A nanobody against ribosomal protein uL29

The nanobody covered a largely helical, acid-rich surface near the amino terminus of its target, the large ribosomal subunit protein uL29 from Parachlamydiaceae. Nothing was measured in a laboratory: all structures and outcomes were computed predictions.

Target sequence: MYKAKDLRDQSLEELEATYDESCRKLFELQNEFRSQKKRENPHEIKHARKDIARLLTVITEKRRGNQNQTNRG

Starting binder: QVQLVESGGGLVQPGGSLRLSCAASGSFDSIFNVGWYRQAPGEQRESVASMVSSGRAFYADSVKGRFTISRDNAKNTVALQMNSLKPEDTAVYYCHAWARVNGRPERYWGQGTQVTVSS

Predicted structure:
Amino acid sequence: MYKAKDLRDQSLEELEATYDESCRKLFELQNEFRSQKKRENPHEIKHARKDIARLLTVITEKRRGNQNQTNRG
Amino acid sequence: QVQLVESGGGLVQPGGSLRLSCAASGSFDSIFNVGWYRQAPGEQRESVASMVSSGRAFYADSVKGRFTISRDNAKNTVALQMNSLKPEDTAVYYCHAWARVNGRPERYWGQGTQVTVSS
Repeated sequence: MYKAKDLRDQSLEELEATYDESCRKLFELQNEFRSQKKRENPHEIKHARKDIARLLTVITEKRRGNQNQTNRG
Repeated sequence: QVQLVESGGGLVQPGGSLRLSCAASGSFDSIFNVGWYRQAPGEQRESVASMVSSGRAFYADSVKGRFTISRDNAKNTVALQMNSLKPEDTAVYYCHAWARVNGRPERYWGQGTQVTVSS
């Protein structure tokens, strides 16, 4: 599972590529579940969706320059 | 679950070349993003080059045209060919990978190798 700390030190371009990979992984898991009824697919699908959400949050932060929240302390 | 072992660092004169290599071993489903970061003293660690599973490569602007990342998926190795080296390339270079281990993404780092570009 991705942690926000590990994502924030990557470049925006690298995060976008990681997002694309995570979407492909989710798509593969959904197809495997539908065709083969793989064990634990619901857990893997849930984790993949959370990973995509975490990536989008950090991508949005970098695009907006949401750094002022950490500097106001 | 994954170990990254780097080699190839050293001292080189300006204008010279070095080839860094990194071998991945251990237990993993796949390695889907692999690359190199560097850190000079007092600086933040920065991405230098990366390659995703499609084979698409990305480079920092400061190294474009001089550095080339390559990957051998069968051997689980990644290399960084560094040409036309400048003193500002001096840093510790870290092999970096994202791997899927038991279906989950995990991040791995090498221990780093020093590259020094100096007369």

Numbering runs sequentially along each chain, without an antibody scheme. Of the binder's recognition loops, CDR1 and CDR2 lay along the target helix bearing Glu13, Glu14, Ala17 and Glu21, while CDR3 stretched from the target's Met1, Tyr2, Asp6 and Asp9 across to Lys25. Each candidate was made from the best design so far and compared with it, and only improvements were carried forward.

Mutating Trp98 to Asn in the binder's CDR3 was expected to weaken binding. The tryptophan had rested against the target's Tyr2 and Asp6. Asparagine instead hydrogen-bonded to the target's Tyr2 and Gln10, but these polar contacts apparently could not replace a broad ring.

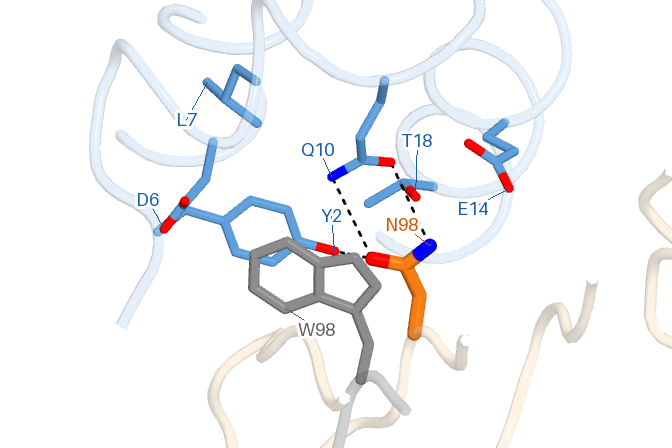
Binder Trp98 (gray) to Asn (orange), with target residues including Tyr2, Asp6 and Gln10 in blue. Dashes in these pictures mark polar contacts in a single prediction; only those that persist from model to model count as bonds in the text.

Applied to the same starting binder, Trp98 to Tyr was predicted to be detrimental. Tyrosine still touched the target's Tyr2 and hydrogen-bonded to Gln10, but no longer covered Asp6. Being aromatic was seemingly not enough here.

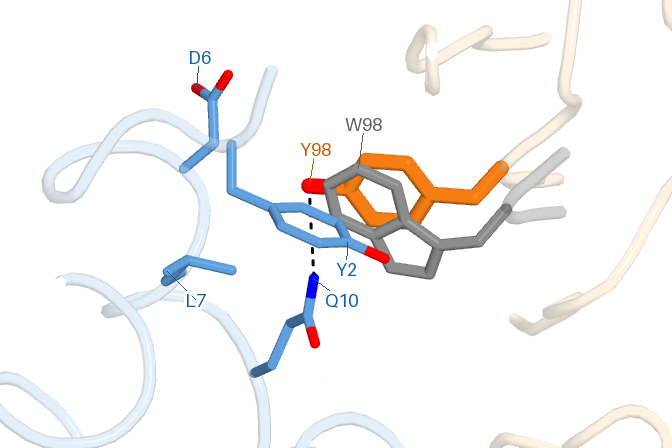
Trp98 to Tyr, beside target Tyr2, Asp6, Leu7 and Gln10.

Ser50 to Arg, in CDR2, made for a worse predicted binder. Serine had only grazed the target's Glu14, whereas arginine lay against it and formed a salt bridge, a pairing of opposite charges. These favorable-looking contacts did not explain the result.

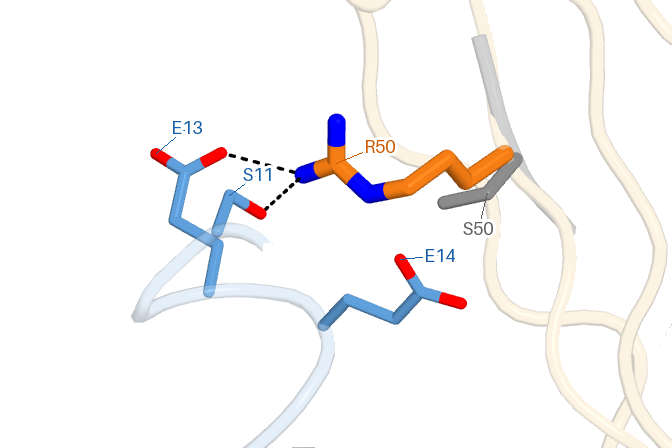
Ser50 to Arg, near target Ser11, Glu13 and Glu14.

The next candidate combined Phe32 to Tyr in CDR1 with Pro105 to Ala in CDR3. Its modelled grip loosened. Tyrosine gained a hydrogen bond to the target's Tyr2 but left Glu21. Alanine kept proline's backbone hydrogen bond to target Met1, yet lost its packing against Met1 and Asp51. Binder Arg100 also parted from target Glu21 and Lys25. Neither mutation could be blamed alone.

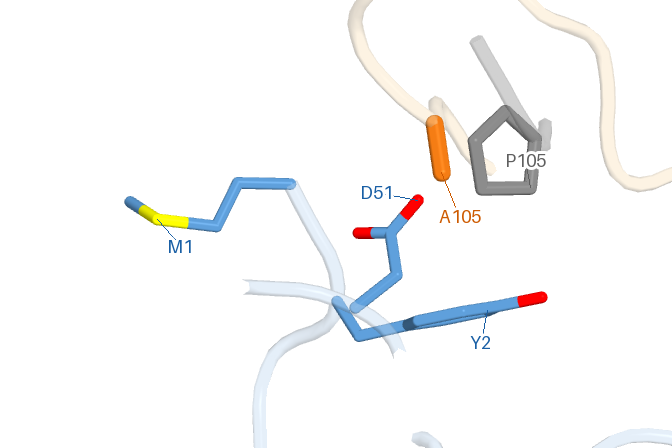
Pro105 to Ala, with target Met1, Tyr2 and Asp51.

Introducing Trp98 to Met together with Pro105 to Gln was expected to make binding far weaker. Both original rings had leaned on the target's Tyr2. This candidate could not be placed reliably on the target, so its new contacts were unknown.

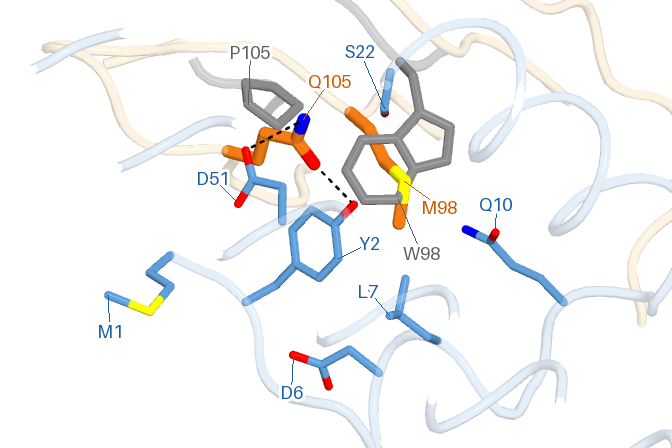
Trp98 to Met and Pro105 to Gln, with target Met1, Tyr2, Asp6 and Asp51.

In CDR3, Gly103 to Asn was predicted to benefit binding. Glycine had made no lasting contact, whereas asparagine lay against the target's Lys25 and hydrogen-bonded to it. Binder Ser50 also settled against target Glu14. The amide probably helped by offering lysine an acceptor where the loop had lacked a side chain. This became the best design so far.

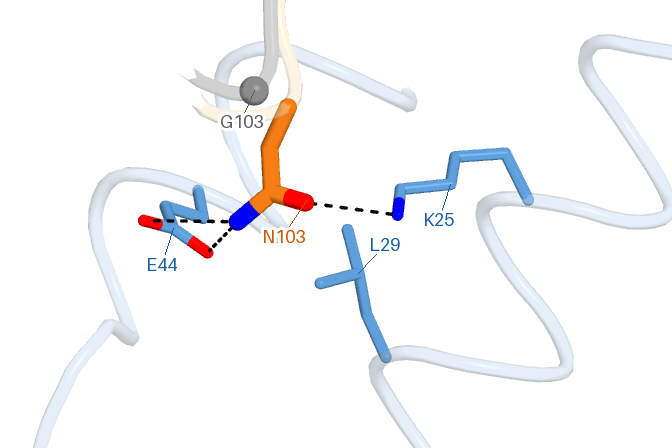
Gly103 to Asn, near target Lys25, Leu29 and Glu44.

Against the target, Phe32 to Tyr with Pro105 to Val made for a far worse predicted binder. The nanobody shifted, and its residue 32 moved from target Glu21 to Lys25. Valine kept the backbone bond to target Met1 but packed only against Tyr2, while binder Arg100 lost hold of target Glu21 and Lys25.

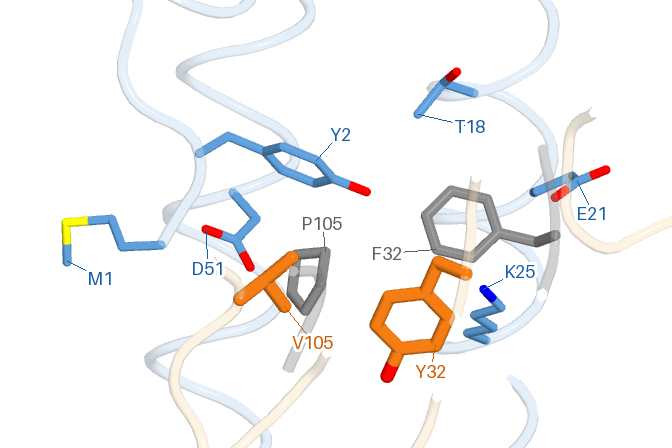
Phe32 to Tyr and Pro105 to Val, with target Met1, Tyr2, Glu21 and Lys25.

The binder was then altered by Pro105 to Val alone. Its computed grip loosened greatly, so this mutation needed no partner to do harm. Valine retained the target's Met1 and Tyr2 but lost Asp51. Binder Arg100 lost its salt bridge to target Glu21, and binder Asn103 its hydrogen bond to target Lys25. Proline restricts the backbone, and may have held these neighbors in place.

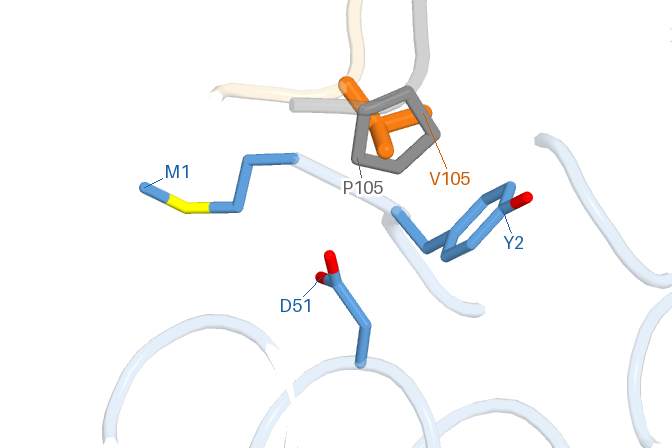
Pro105 to Val, beside target Met1, Tyr2 and Asp51.

Combining Phe32 to His with Pro105 to Leu was expected to weaken binding. Histidine left the target's Glu21 and found no stable partner, while leucine kept the Met1 backbone bond but packed against Tyr2 alone. The binder shifted, and its Arg100 salt bridge broke again. The mutations' separate effects were unresolved.

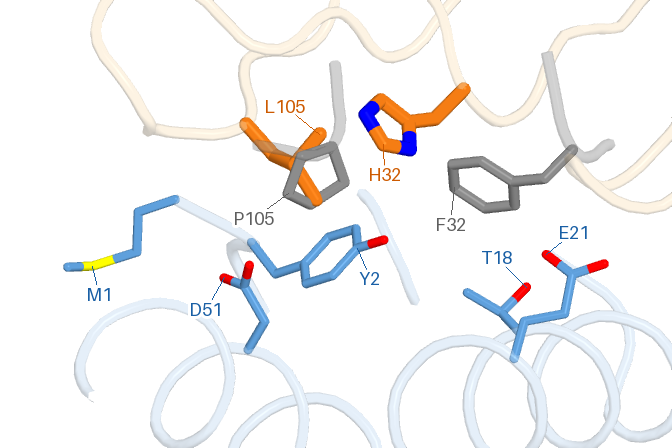
Phe32 to His and Pro105 to Leu, with target Met1, Tyr2 and Glu21.

Applied to CDR3, Arg107 to His was predicted to be highly detrimental. Arginine had formed salt bridges with the target's Asp6 and Asp9 and a hydrogen bond to the Asp6 backbone. No trustworthy arrangement emerged for this candidate, but histidine, shorter and mostly uncharged, was presumably a poor match for those acids.

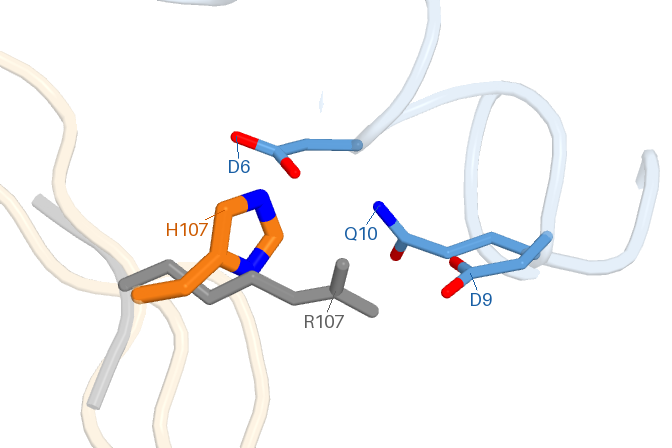
Arg107 to His, laid onto the earlier design's pose, with target Asp6, Asp9 and Gln10.

Reverting Asn103 to Gly while mutating Pro105 to Phe made for a much worse predicted binder. Glycine gave up the target's Lys25 and merely brushed Glu44. Phenylalanine retained only target Tyr2, losing even the backbone bond to Met1. The binder shifted, and either mutation could have contributed.

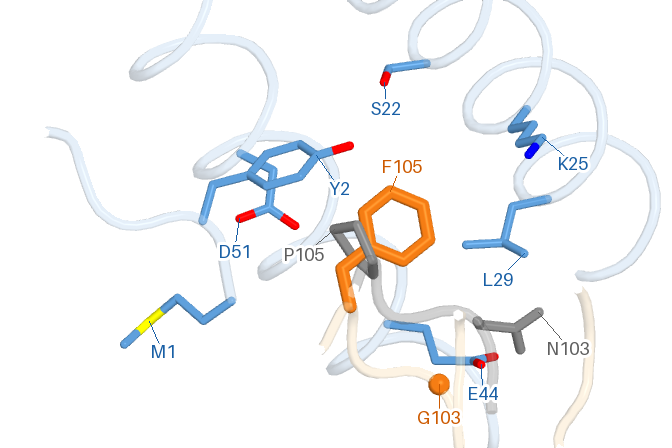
Asn103 to Gly and Pro105 to Phe, with target Met1, Tyr2, Lys25 and Glu44.

Another candidate changed Arg100 to Thr in CDR3. Its modelled hold became far looser. Arginine had paired with the target's Glu21 and lain along Lys25, whereas threonine scarcely reached Lys25. It was probably too short to span this stretch of helix.

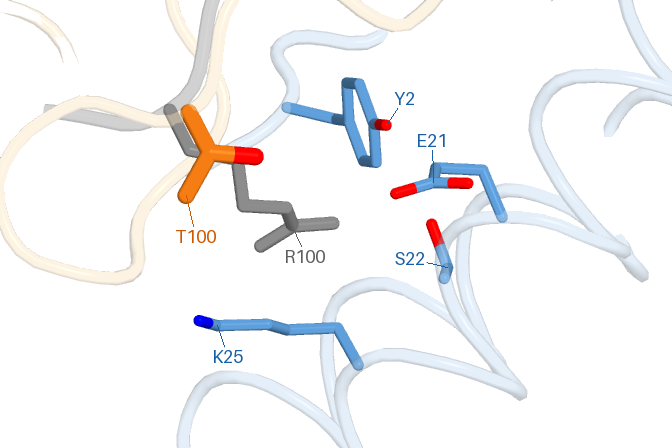
Arg100 to Thr, near target Glu21, Ser22 and Lys25.

Mutating Arg56 to Trp in CDR2 was expected to leave binding about the same. Neither side chain touched the target consistently, which likely explained why so large a chemical change mattered so little. Arginine stayed.

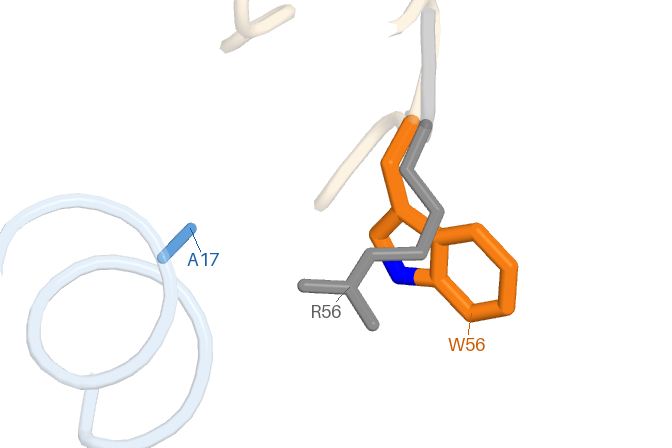
Arg56 to Trp, with target Ala17.

Back in CDR3, Arg107 to Thr was predicted to harm binding severely. Threonine hydrogen-bonded to the target's Asp6, but the salt bridges to Asp6 and Asp9 were gone. Together with the histidine result, this suggested that the acidic patch needed a long, positively charged partner.

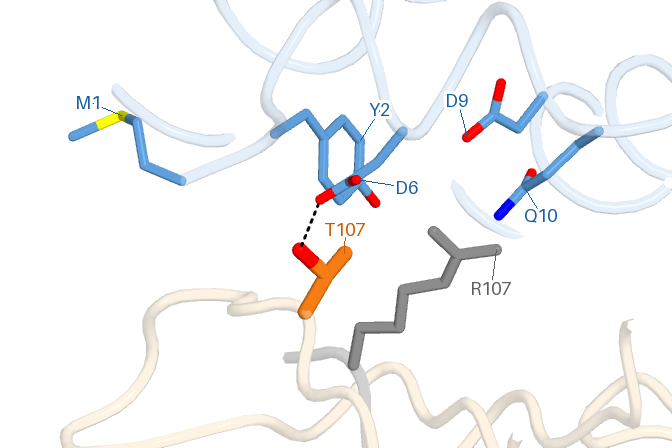
Arg107 to Thr, beside target Asp6, Asp9 and Gln10.

Trp98 to Thr made for a far worse binder in the predictions. Where tryptophan had covered the target's Tyr2 and Asp6, threonine only skimmed Tyr2, Gln10 and Thr18. Binder Pro105 also lost its backbone bond and packing with target Met1, hinting that the large ring supported other parts of CDR3.

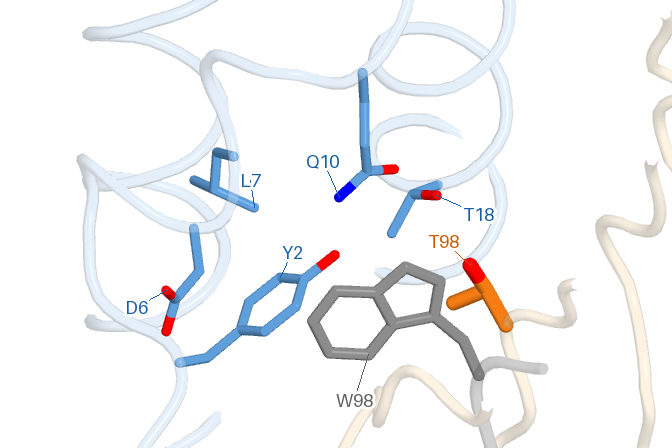
Trp98 to Thr, with target Tyr2, Asp6, Gln10 and Thr18.

The binder was next altered by Trp98 to Val. Its predicted grip slackened sharply. The complex was too uncertain for contacts to be read, but a small hydrophobic group seemed no substitute for tryptophan's flat face against target Tyr2 and Asp6.

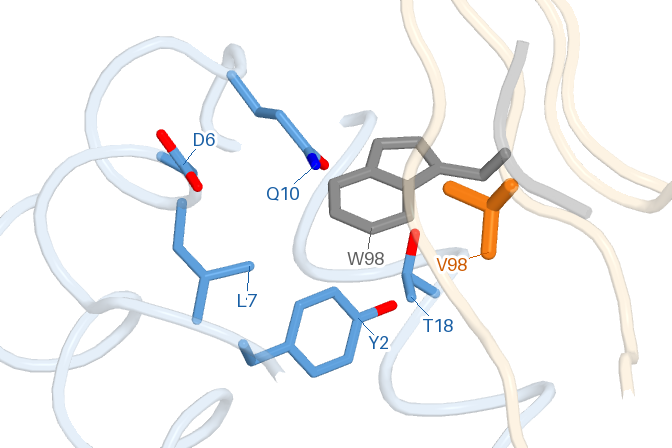
Trp98 to Val, with target Tyr2, Asp6 and Leu7.

Introducing Val52 to Met in CDR2 was expected to tighten binding. Valine had touched the target's Ala17, and methionine kept that contact while extending to Glu21. Its flexible chain probably fitted better along the helix. Elsewhere, binder Asn33 hydrogen-bonded to target Glu14 and binder Arg56 paired with target Glu13, although binder Ser50 lost its packing and Arg107 its bond to the target backbone. This candidate, still carrying Asn103, became the best design so far.

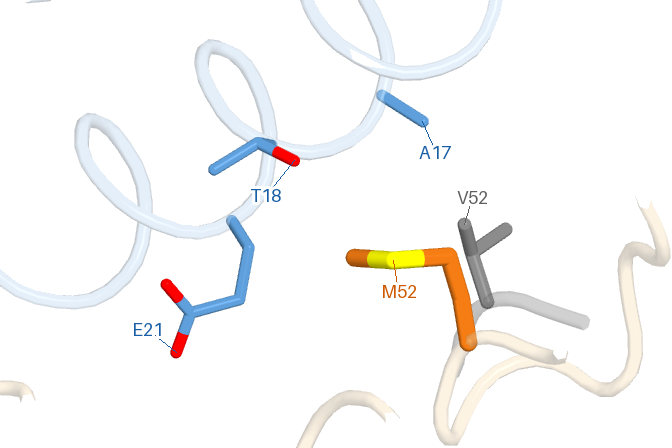
Val52 to Met, beside target Ala17, Thr18 and Glu21.

Applied to that design, Met52 to Ile was predicted to be strongly detrimental. Isoleucine lost the target's Glu21 and made only glancing contact with Ala17 and Thr18. It resembles methionine in size and greasiness but, like valine, branches next to the backbone, so shape and reach were the likely difference.

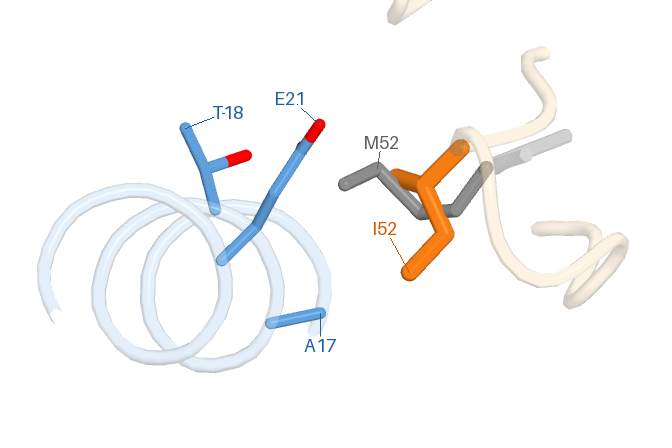
Met52 to Ile, beside target Ala17, Thr18 and Glu21.

Arg100 to Tyr with Arg104 to Ser, both in CDR3, made for a better predicted binder. Tyrosine replaced the salt bridge to target Glu21 with a hydrogen bond and lay against both Glu21 and Lys25. Serine exchanged arginine's contacts with target His47 for a hydrogen bond to the Met1 backbone, while binder Pro105 left target Asp51. Neither mutation could take sole credit, but positive charge at position 100 appeared dispensable in this pairing. Both were kept.

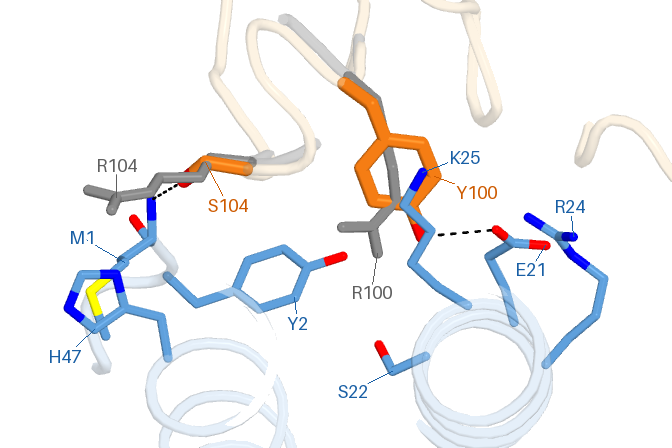
Arg100 to Tyr and Arg104 to Ser, with target Met1, Glu21, Lys25 and His47.

That candidate was the best overall, carrying Val52 to Met, Arg100 to Tyr, Gly103 to Asn and Arg104 to Ser. It was predicted to bind far better than the starting design, and its interface was modelled with confidence.

Final binder: QVQLVESGGGLVQPGGSLRLSCAASGSFDSIFNVGWYRQAPGEQRESVASMMSSGRAFYADSVKGRFTISRDNAKNTVALQMNSLKPEDTAVYYCHAWAYVNNSPERYWGQGTQVTVSS

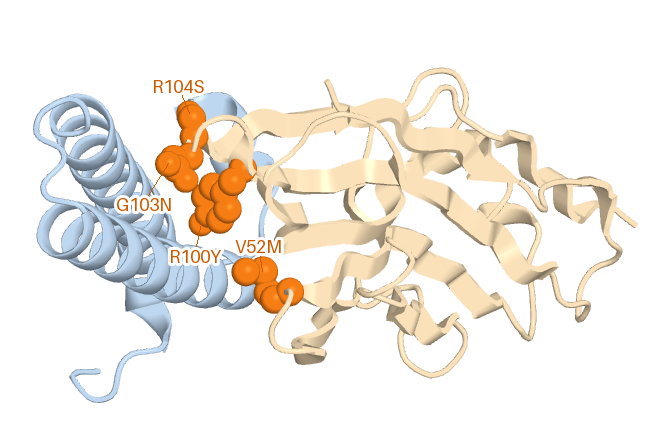
The final complex, with the target pale blue, the binder pale orange and the side chains that differ from the start as orange spheres.

Against this target, the predictions favor a binder anchored by CDR3: tryptophan at 98 over the target's Tyr2 and Asp6, proline at 105 against its Met1 and Tyr2, and arginine at 107 facing its Asp6 and Asp9. Along the target helix, they favor side chains with reach: flexible methionine at binder position 52 across target Ala17 and Glu21, a large hydrogen-bonding residue at 100 across target Glu21 and Lys25, and asparagine at 103 among target Lys25, Leu29 and Glu44. Tyrosine did best at 100, though it was tried only alongside serine at 104. The binder's Phe32 and Phe58 supply further aromatic packing, while its Asn33, Ser50 and Arg56 offer polar partners to target Glu13 and Glu14.

The predictions disfavor shrinking the binder's Trp98, replacing Pro105, removing the charge at 107, or putting threonine at 100 or isoleucine at 52. They also caution against adding positive charge simply because the surface is acidic, since arginine at binder position 50 gained a salt bridge and still fared worse.